The starting design, a 73-residue minibinder, lay with its second and third helices and their connecting loop against the strands and loops of ApaG from Piscirickettsia.

Target: MNYPEDLEHSIQIEVETHYNEELSIPEENYYIFSYTITIYNNSPVSTRLTHRYWTITDGNGKVETADGAGVVGTQPYIEAGSNYQYSSGAVLETPFGIMQGCYDMVTDQGYPFKAKIQPFTLLQSHLTLH

Starting binder: MDKEIKKIYEAVKNLLKELAKYNSKKEVEREMYKIMKELQKEYDLDFKDFEELHKKLSEVIEEIFKEKGKEKQ

Modelled complex:
């Protein structure tokens, strides 16, 4: 049974991002973004998200990582056919950047696999042309 | 604000009060921004908690420097 490849393709990840204008201070090169992630478990097995691994690349090409246990203070259990949604934030020194990474997942039977997160853009809200 | 986030708030608040003894308001604000970035990388706060913590720490800085202005009068 080829669990890693089948399970990875059965986890669908959607991302929405927002620039937080209220807290951001562009004149200090301080840009705050929120991102909302929805993880769909389209597999026949329930799984737990145990770790996150992020690579964040800003507009100056600076690369940083953010790794740790779980997400937003929890290791969510995602039943077969269900989903989990959470919102977190990122602070950049530039008005745009790219995030990518993966989650460590463990099935009910203890089978580990990774769910890959496709690169997505953090972007300061649209410019108004004058 | 949950119990763990409150511990973070109190620790950073105390740090900002110490920094304010020897630094300008803008310098203290810049240090708070650096702290918030590193905290978010380390703790991955839910965005609502991150936003609340950021706002409350900004208020602490405002209060510290408002009181320093009163004491000089």
């Amino acid at each position: 049974m080829n669990y890693p490849e089948d399970l990875e393709h059965s986890i669908q990840i959607e991302v929405e991002t927002h620039y937080n204008e209220e807290l951001s201070i562009p004149e200090e090169n301080y840009y705050i973004f929120s991102y909302t992630i929805t993880i769909y478990n389209n597999s026949p097995v329930s799984t737990r998200l145990t770790h996150r691994y992020w690579t964040i690349t800003d507009g100056n090409g600076k690369v940083e990582t953010a790794d740790g246990a779980g997400v937003v203070g929890t290791q969510p259990y995602i039943e077969a056919g269900s989903n989990y949604q959470y919102s977190s934030g990122a602070v950049l020194e530039t008005p745009f950047g790219i995030m990518q990474g993966c989650y460590d997942m463990v099935t009910d039977q203890g089978y580990p696999f990774k769910a890959k997160i496709q690169p997505f853009t953090l972007l300061q809200s649209h410019l108004t042309l004058h | 604000m949950d119990k763990e986030i409150k511990k973070i708030y109190e620790a950073v608040k105390n740090l900002l009060k110490e920094l304010a003894k020897y630094n300008s308001k803008k310098e203290v604000e810049r240090e708070m921004y650096k702290i918030m970035k590193e905290l978010q990388k380390e703790y991955d706060l839910d965005f609502k908690d991150f936003e609340e913590l950021h706002k409350k720490l900004s208020e602490v800085i405002e209060e510290i420097f408002k009181e320093k202005g009163k004491e000089k009068q």

The binder's loop met target R52, V72 and S88, while binder F47 rested against target I32, S34 and S87 to G89. Salt bridges flanked this centre. All structures here were computed, and every binding outcome was judged from them rather than measured. Each mutant was made from the best design so far, the baseline.

## Mutant 1: positions 37, 47 and 54

Predicted binding after K37→L, F47→L and H54→R fell sharply, and the binder could not be placed reliably. The mutations removed a lysine paired with target E64 and E93, a broadly contacting aromatic ring, and a histidine hydrogen-bonded to target Y30. Any of these losses could have mattered.

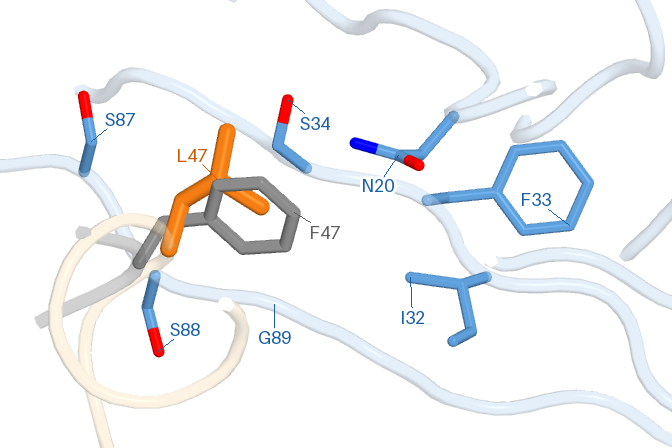
F47→L laid onto the earlier pose near target I32, S34 and S87 to G89, with the old side chain gray, the new one orange and target residues blue. In every panel, a dashed line is a polar contact in that particular model; a bond that most other predictions lack is treated as absent in the text.

## Mutant 2: position 45

Carrying L45→I, the modelled complex appeared far less stable than the baseline, with no dependable pose. Binder L45 had bonded to target S88 through its backbone. Isoleucine branches close to the backbone and may have disturbed the loop's shape.

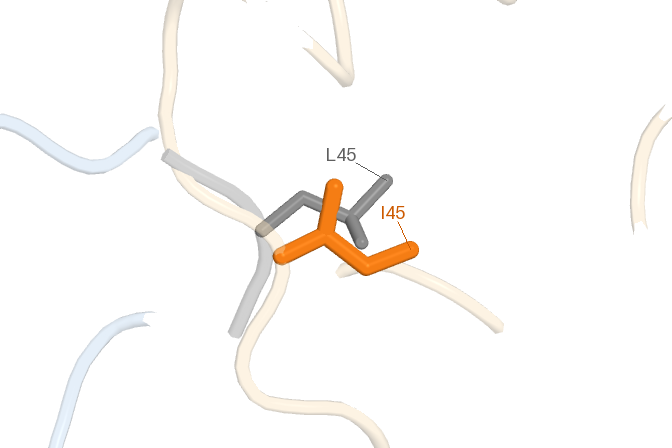
L45→I laid onto the earlier pose, with no target residue close enough to draw.

## Mutant 3: position 46

With D46→I introduced, binding was expected to weaken greatly, and the pose became uncertain. Binder D46 had touched only target V72, which does not explain the result. Aspartate often caps the start of a helix, a role isoleucine could not have filled before helix 3.

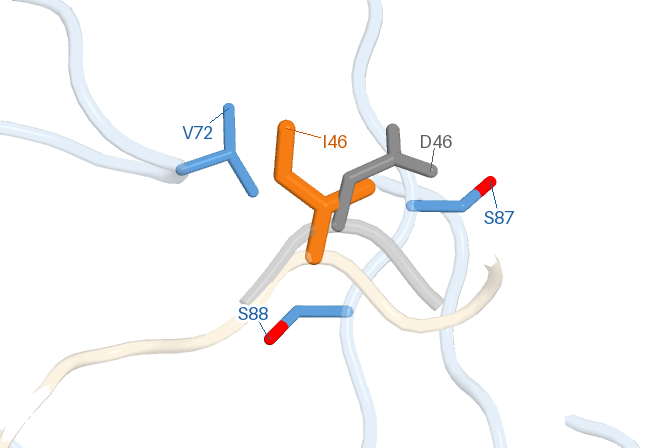
D46→I laid onto the earlier pose beside target V72, S87 and S88.

## Mutant 4: position 45

The modelled complex suggested that L45→P tightened binding. The backbone hydrogen bond to target S88 persisted and no contact was added, so proline may have helped by holding the loop in a suitable shape. This became the baseline.

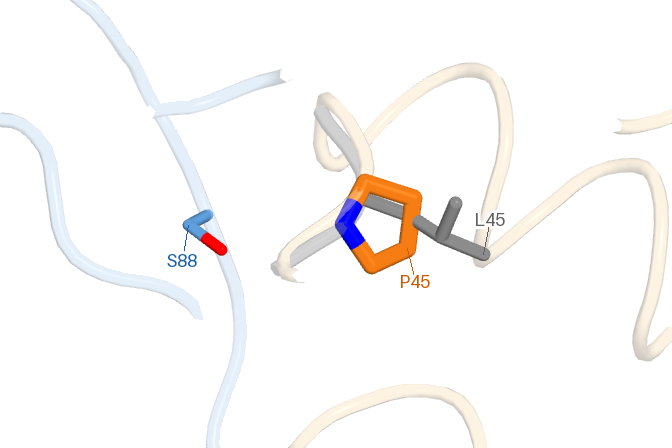
L45→P beside target S88.

## Mutant 5: position 51

Under E51→D, interaction was predicted to be strongly disfavoured, and no convincing pose emerged. Binder E51 had leaned on target L23, near the like charge of target E22. Aspartate kept the charge with less reach and a weaker helix preference, though so large an effect was hard to explain.

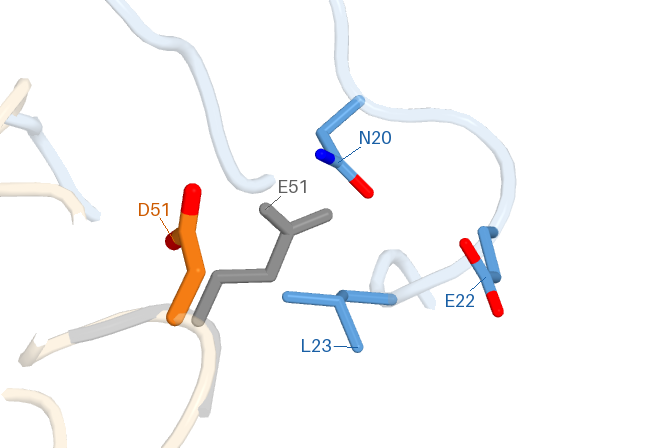
E51→D laid onto the earlier pose near target N20, E22 and L23.

## Mutant 6: position 40

For this binder, Q40→L was predicted to hinder binding severely, leaving its placement unresolved. Glutamine had hydrogen-bonded to the backbone of target G89, which leucine's side chain could not do.

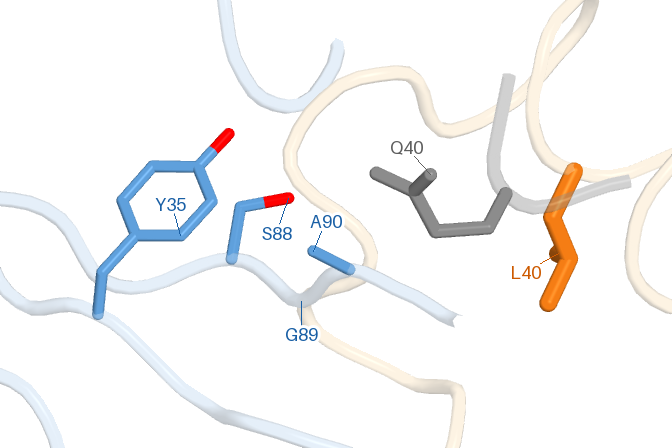
Q40→L laid onto the earlier pose near target Y35, S88, G89 and A90.

## Mutant 7: positions 40, 44 and 47

Predicted binding after Q40→L, D44→E and F47→W improved greatly. Binder E44 kept aspartate's salt bridge to target R52 and, being longer, reached hydrogen bonds with target Y35, W54 and Y86. Binder W47 covered the same residues as phenylalanine, and L40 lay against target G89 and A90.

Q40→L had fared badly alone, so its effect evidently depended on its neighbours. The richer network at 44 was a plausible source of the gain, but was not isolated. All three mutations were carried forward.

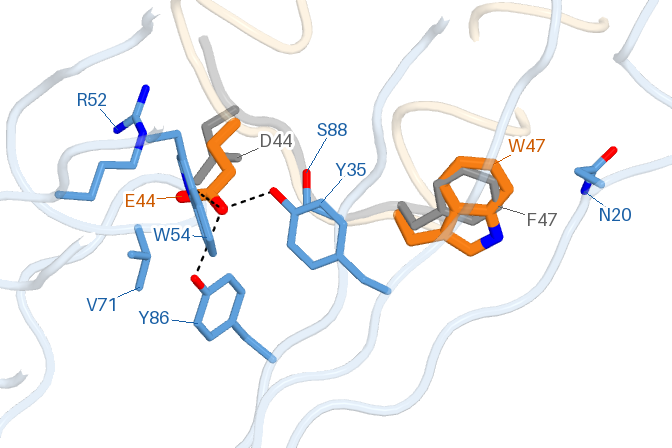
F47→W and D44→E among target N20, Y35, R52, W54, V71, Y86 and S88.

## Mutant 8: positions 40 and 44

Carrying L40→F and E44→K, the modelled complex appeared much less stable and lacked a trustworthy pose. Lysine put a positive charge where glutamate had paired with target R52, and phenylalanine may have crowded target G89 and A90.

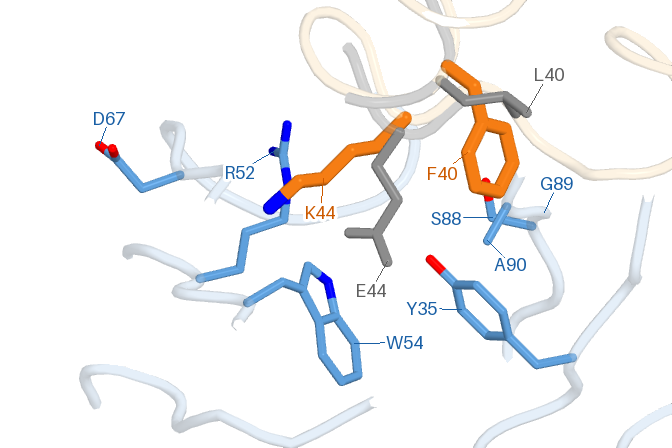
E44→K and L40→F laid onto the earlier pose near target R52, W54, G89 and A90.

## Mutant 9: positions 33, 37 and 47

With Y33→F, K37→L and W47→L introduced, binding was expected to weaken greatly. Binder F33 lost touch with target E28, and L37 gave up the salt bridge to target E64. Binder L47 kept its backbone bond to target S87 but no longer reached target N20, I32 or G89. New contacts from binder F50 and E51 apparently did not compensate.

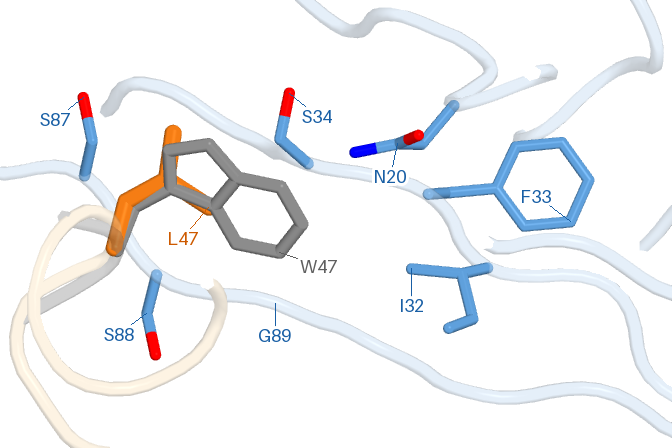
W47→L near target N20, I32, S34 and S87 to G89.

## Mutant 10: positions 36 and 41

The modelled complex suggested that M36→S with K41→L tightened binding. Methionine had only grazed target Y30, and serine made no lasting contact. Binder L41 stayed against target A66 without lysine's salt bridge to target E64, while binder E44 settled against target W54. A nonpolar side chain may have suited this patch, though neither mutation was tested alone. Both entered the baseline.

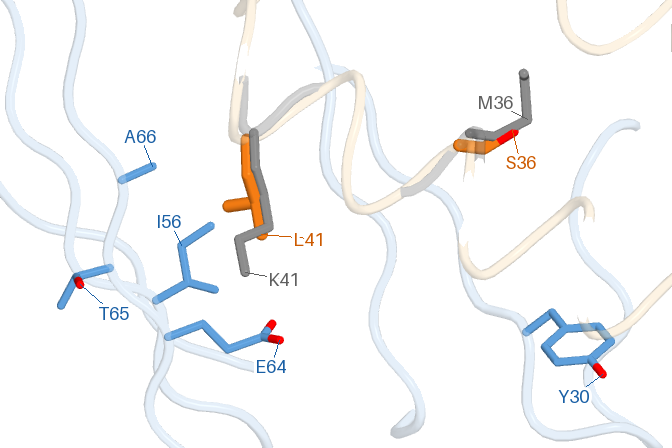
K41→L and M36→S with target Y30, I56, E64, T65 and A66.

## Mutant 11: positions 44 and 51

Under E44→R and E51→M, interaction was predicted to be heavily disfavoured, with no settled pose. Methionine removed a like charge near target E22, but arginine, like lysine before it, probably repelled target R52.

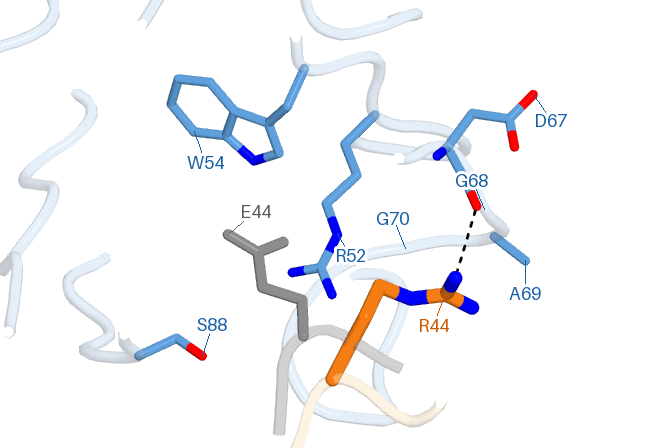
E44→R laid near target R52, W54, D67 and S88.

## Mutant 12: positions 33, 40 and 42

For this binder, Y33→M, L40→N and E42→Q were predicted to hinder binding badly. Binder M33 kept target Y30 but traded target I25 for I32. Binder N40 hydrogen-bonded to the backbone of target G89, giving up leucine's nonpolar contacts. Position 42 kept its backbone bond to target R52, making the other two mutations likelier causes.

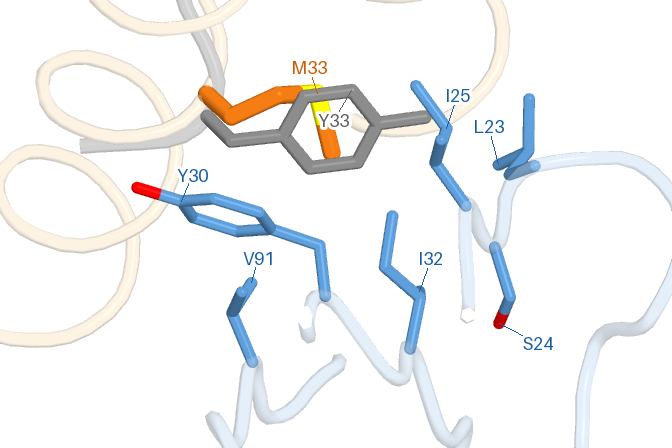
Y33→M near target L23, I25, Y30 and I32.

## Mutant 13: positions 2, 15, 54 and 72

Predicted binding after D2→S, L15→E, H54→F and K72→D improved. Only position 54 touched the target steadily: histidine had met target L23, and phenylalanine met both L23 and I32. A nonpolar ring plausibly suited that pair, although the distant mutations may have contributed. All four were kept.

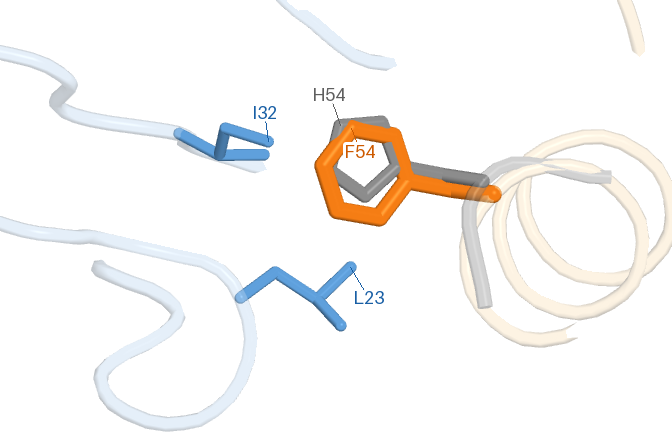
H54→F beside target L23 and I32.

## Mutant 14: positions 40, 43, 44 and 54

Carrying L40→D, Y43→E, E44→Q and F54→H, the modelled complex appeared far less stable. Binder D40 lost target G89 and A90, and Q44 lost glutamate's whole network, merely brushing target V72 and G73. Position 43 remained marginal, and binder H54 still met target L23 and I32, so the damage seemed to centre on 40 and 44.

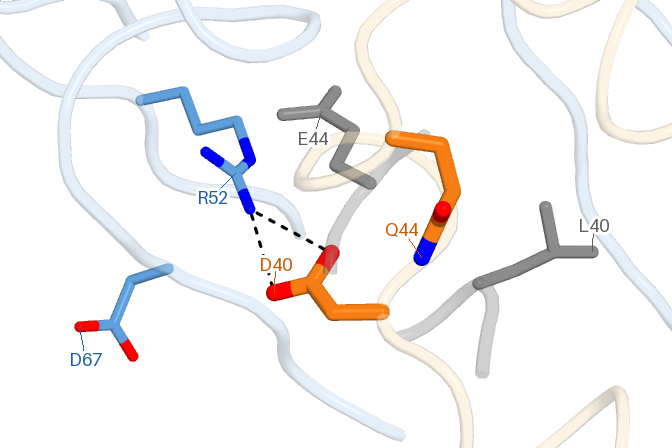
E44→Q and L40→D near target R52 and D67, with the old binder laid onto the new pose.

## Mutant 15: positions 30, 42, 51 and 54

With R30→Q, E42→L, E51→D and F54→G introduced, binding was expected to weaken. Binder Q30 drew closer to target Y30, L42 kept the backbone bond to target R52, and D51 only skimmed target N20 and L23. Glycine at 54 lost target I32 and most contact with L23, and binder K55 also left L23. Uncovering that nonpolar patch was a likely cost.

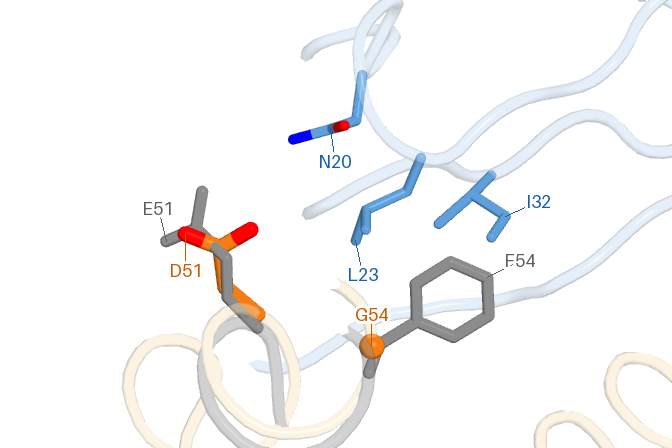
E51→D and F54→G near target N20, L23 and I32.

## Mutant 16: positions 41 and 44

The modelled complex suggested that L41→M with E44→M left binding about the same. Binder M41 spread from target A66 to I56, E64 and T65. Binder M44 lost the salt bridge and side-chain hydrogen bonds but still lay against target R52, Y86 and S88, keeping its backbone bond to target V72. Nonpolar contact may have offset the polar losses, so a negative charge at 44 was not indispensable here. The baseline stayed.

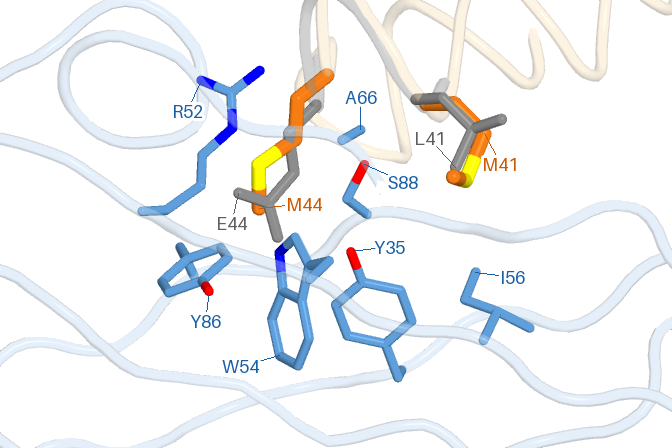
E44→M and L41→M among target R52, W54, I56, A66, Y86 and S88.

## What the predictions favoured

The best design was mutant 13, predicted to bind far better than the start, with a confidently modelled interface.

Final binder: MSKEIKKIYEAVKNELKELAKYNSKKEVEREMYKISKELLLEYEPDWKDFEELFKKLSEVIEEIFKEKGKEDQ

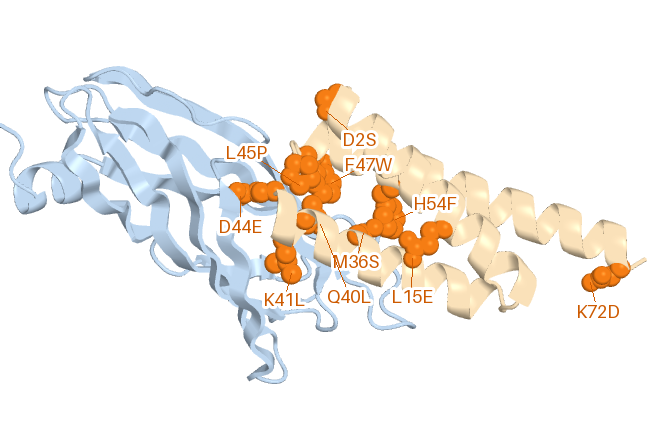
The final complex, with the target pale blue, the binder pale orange and side chains that differ from the start as orange spheres.

The predictions favoured an interface centred on binder positions 44 to 47. Position 44 suited a long side chain beside target R52 and Y86: glutamate, or methionine when paired with M41. Proline suited 45, aspartate was retained at 46, and a large aromatic at 47 covered the target surface around I32, S34 and G89.

Around this centre, the better designs placed binder L40 against target G89 and A90, though only alongside E44 and W47. They had leucine or methionine at 41 against target A66, and phenylalanine at 54 against target L23 and I32. They also retained binder Y33 near target Y30, and binder K37 paired with target E64.

The clearest changes to avoid, each tested alone, were isoleucine at 45 or 46, aspartate at 51, and leucine at 40 without its partners. Evidence from combined mutations also argued against a positive charge at 44, leucine at 37 or 47, glycine at 54, and short polar residues at 40.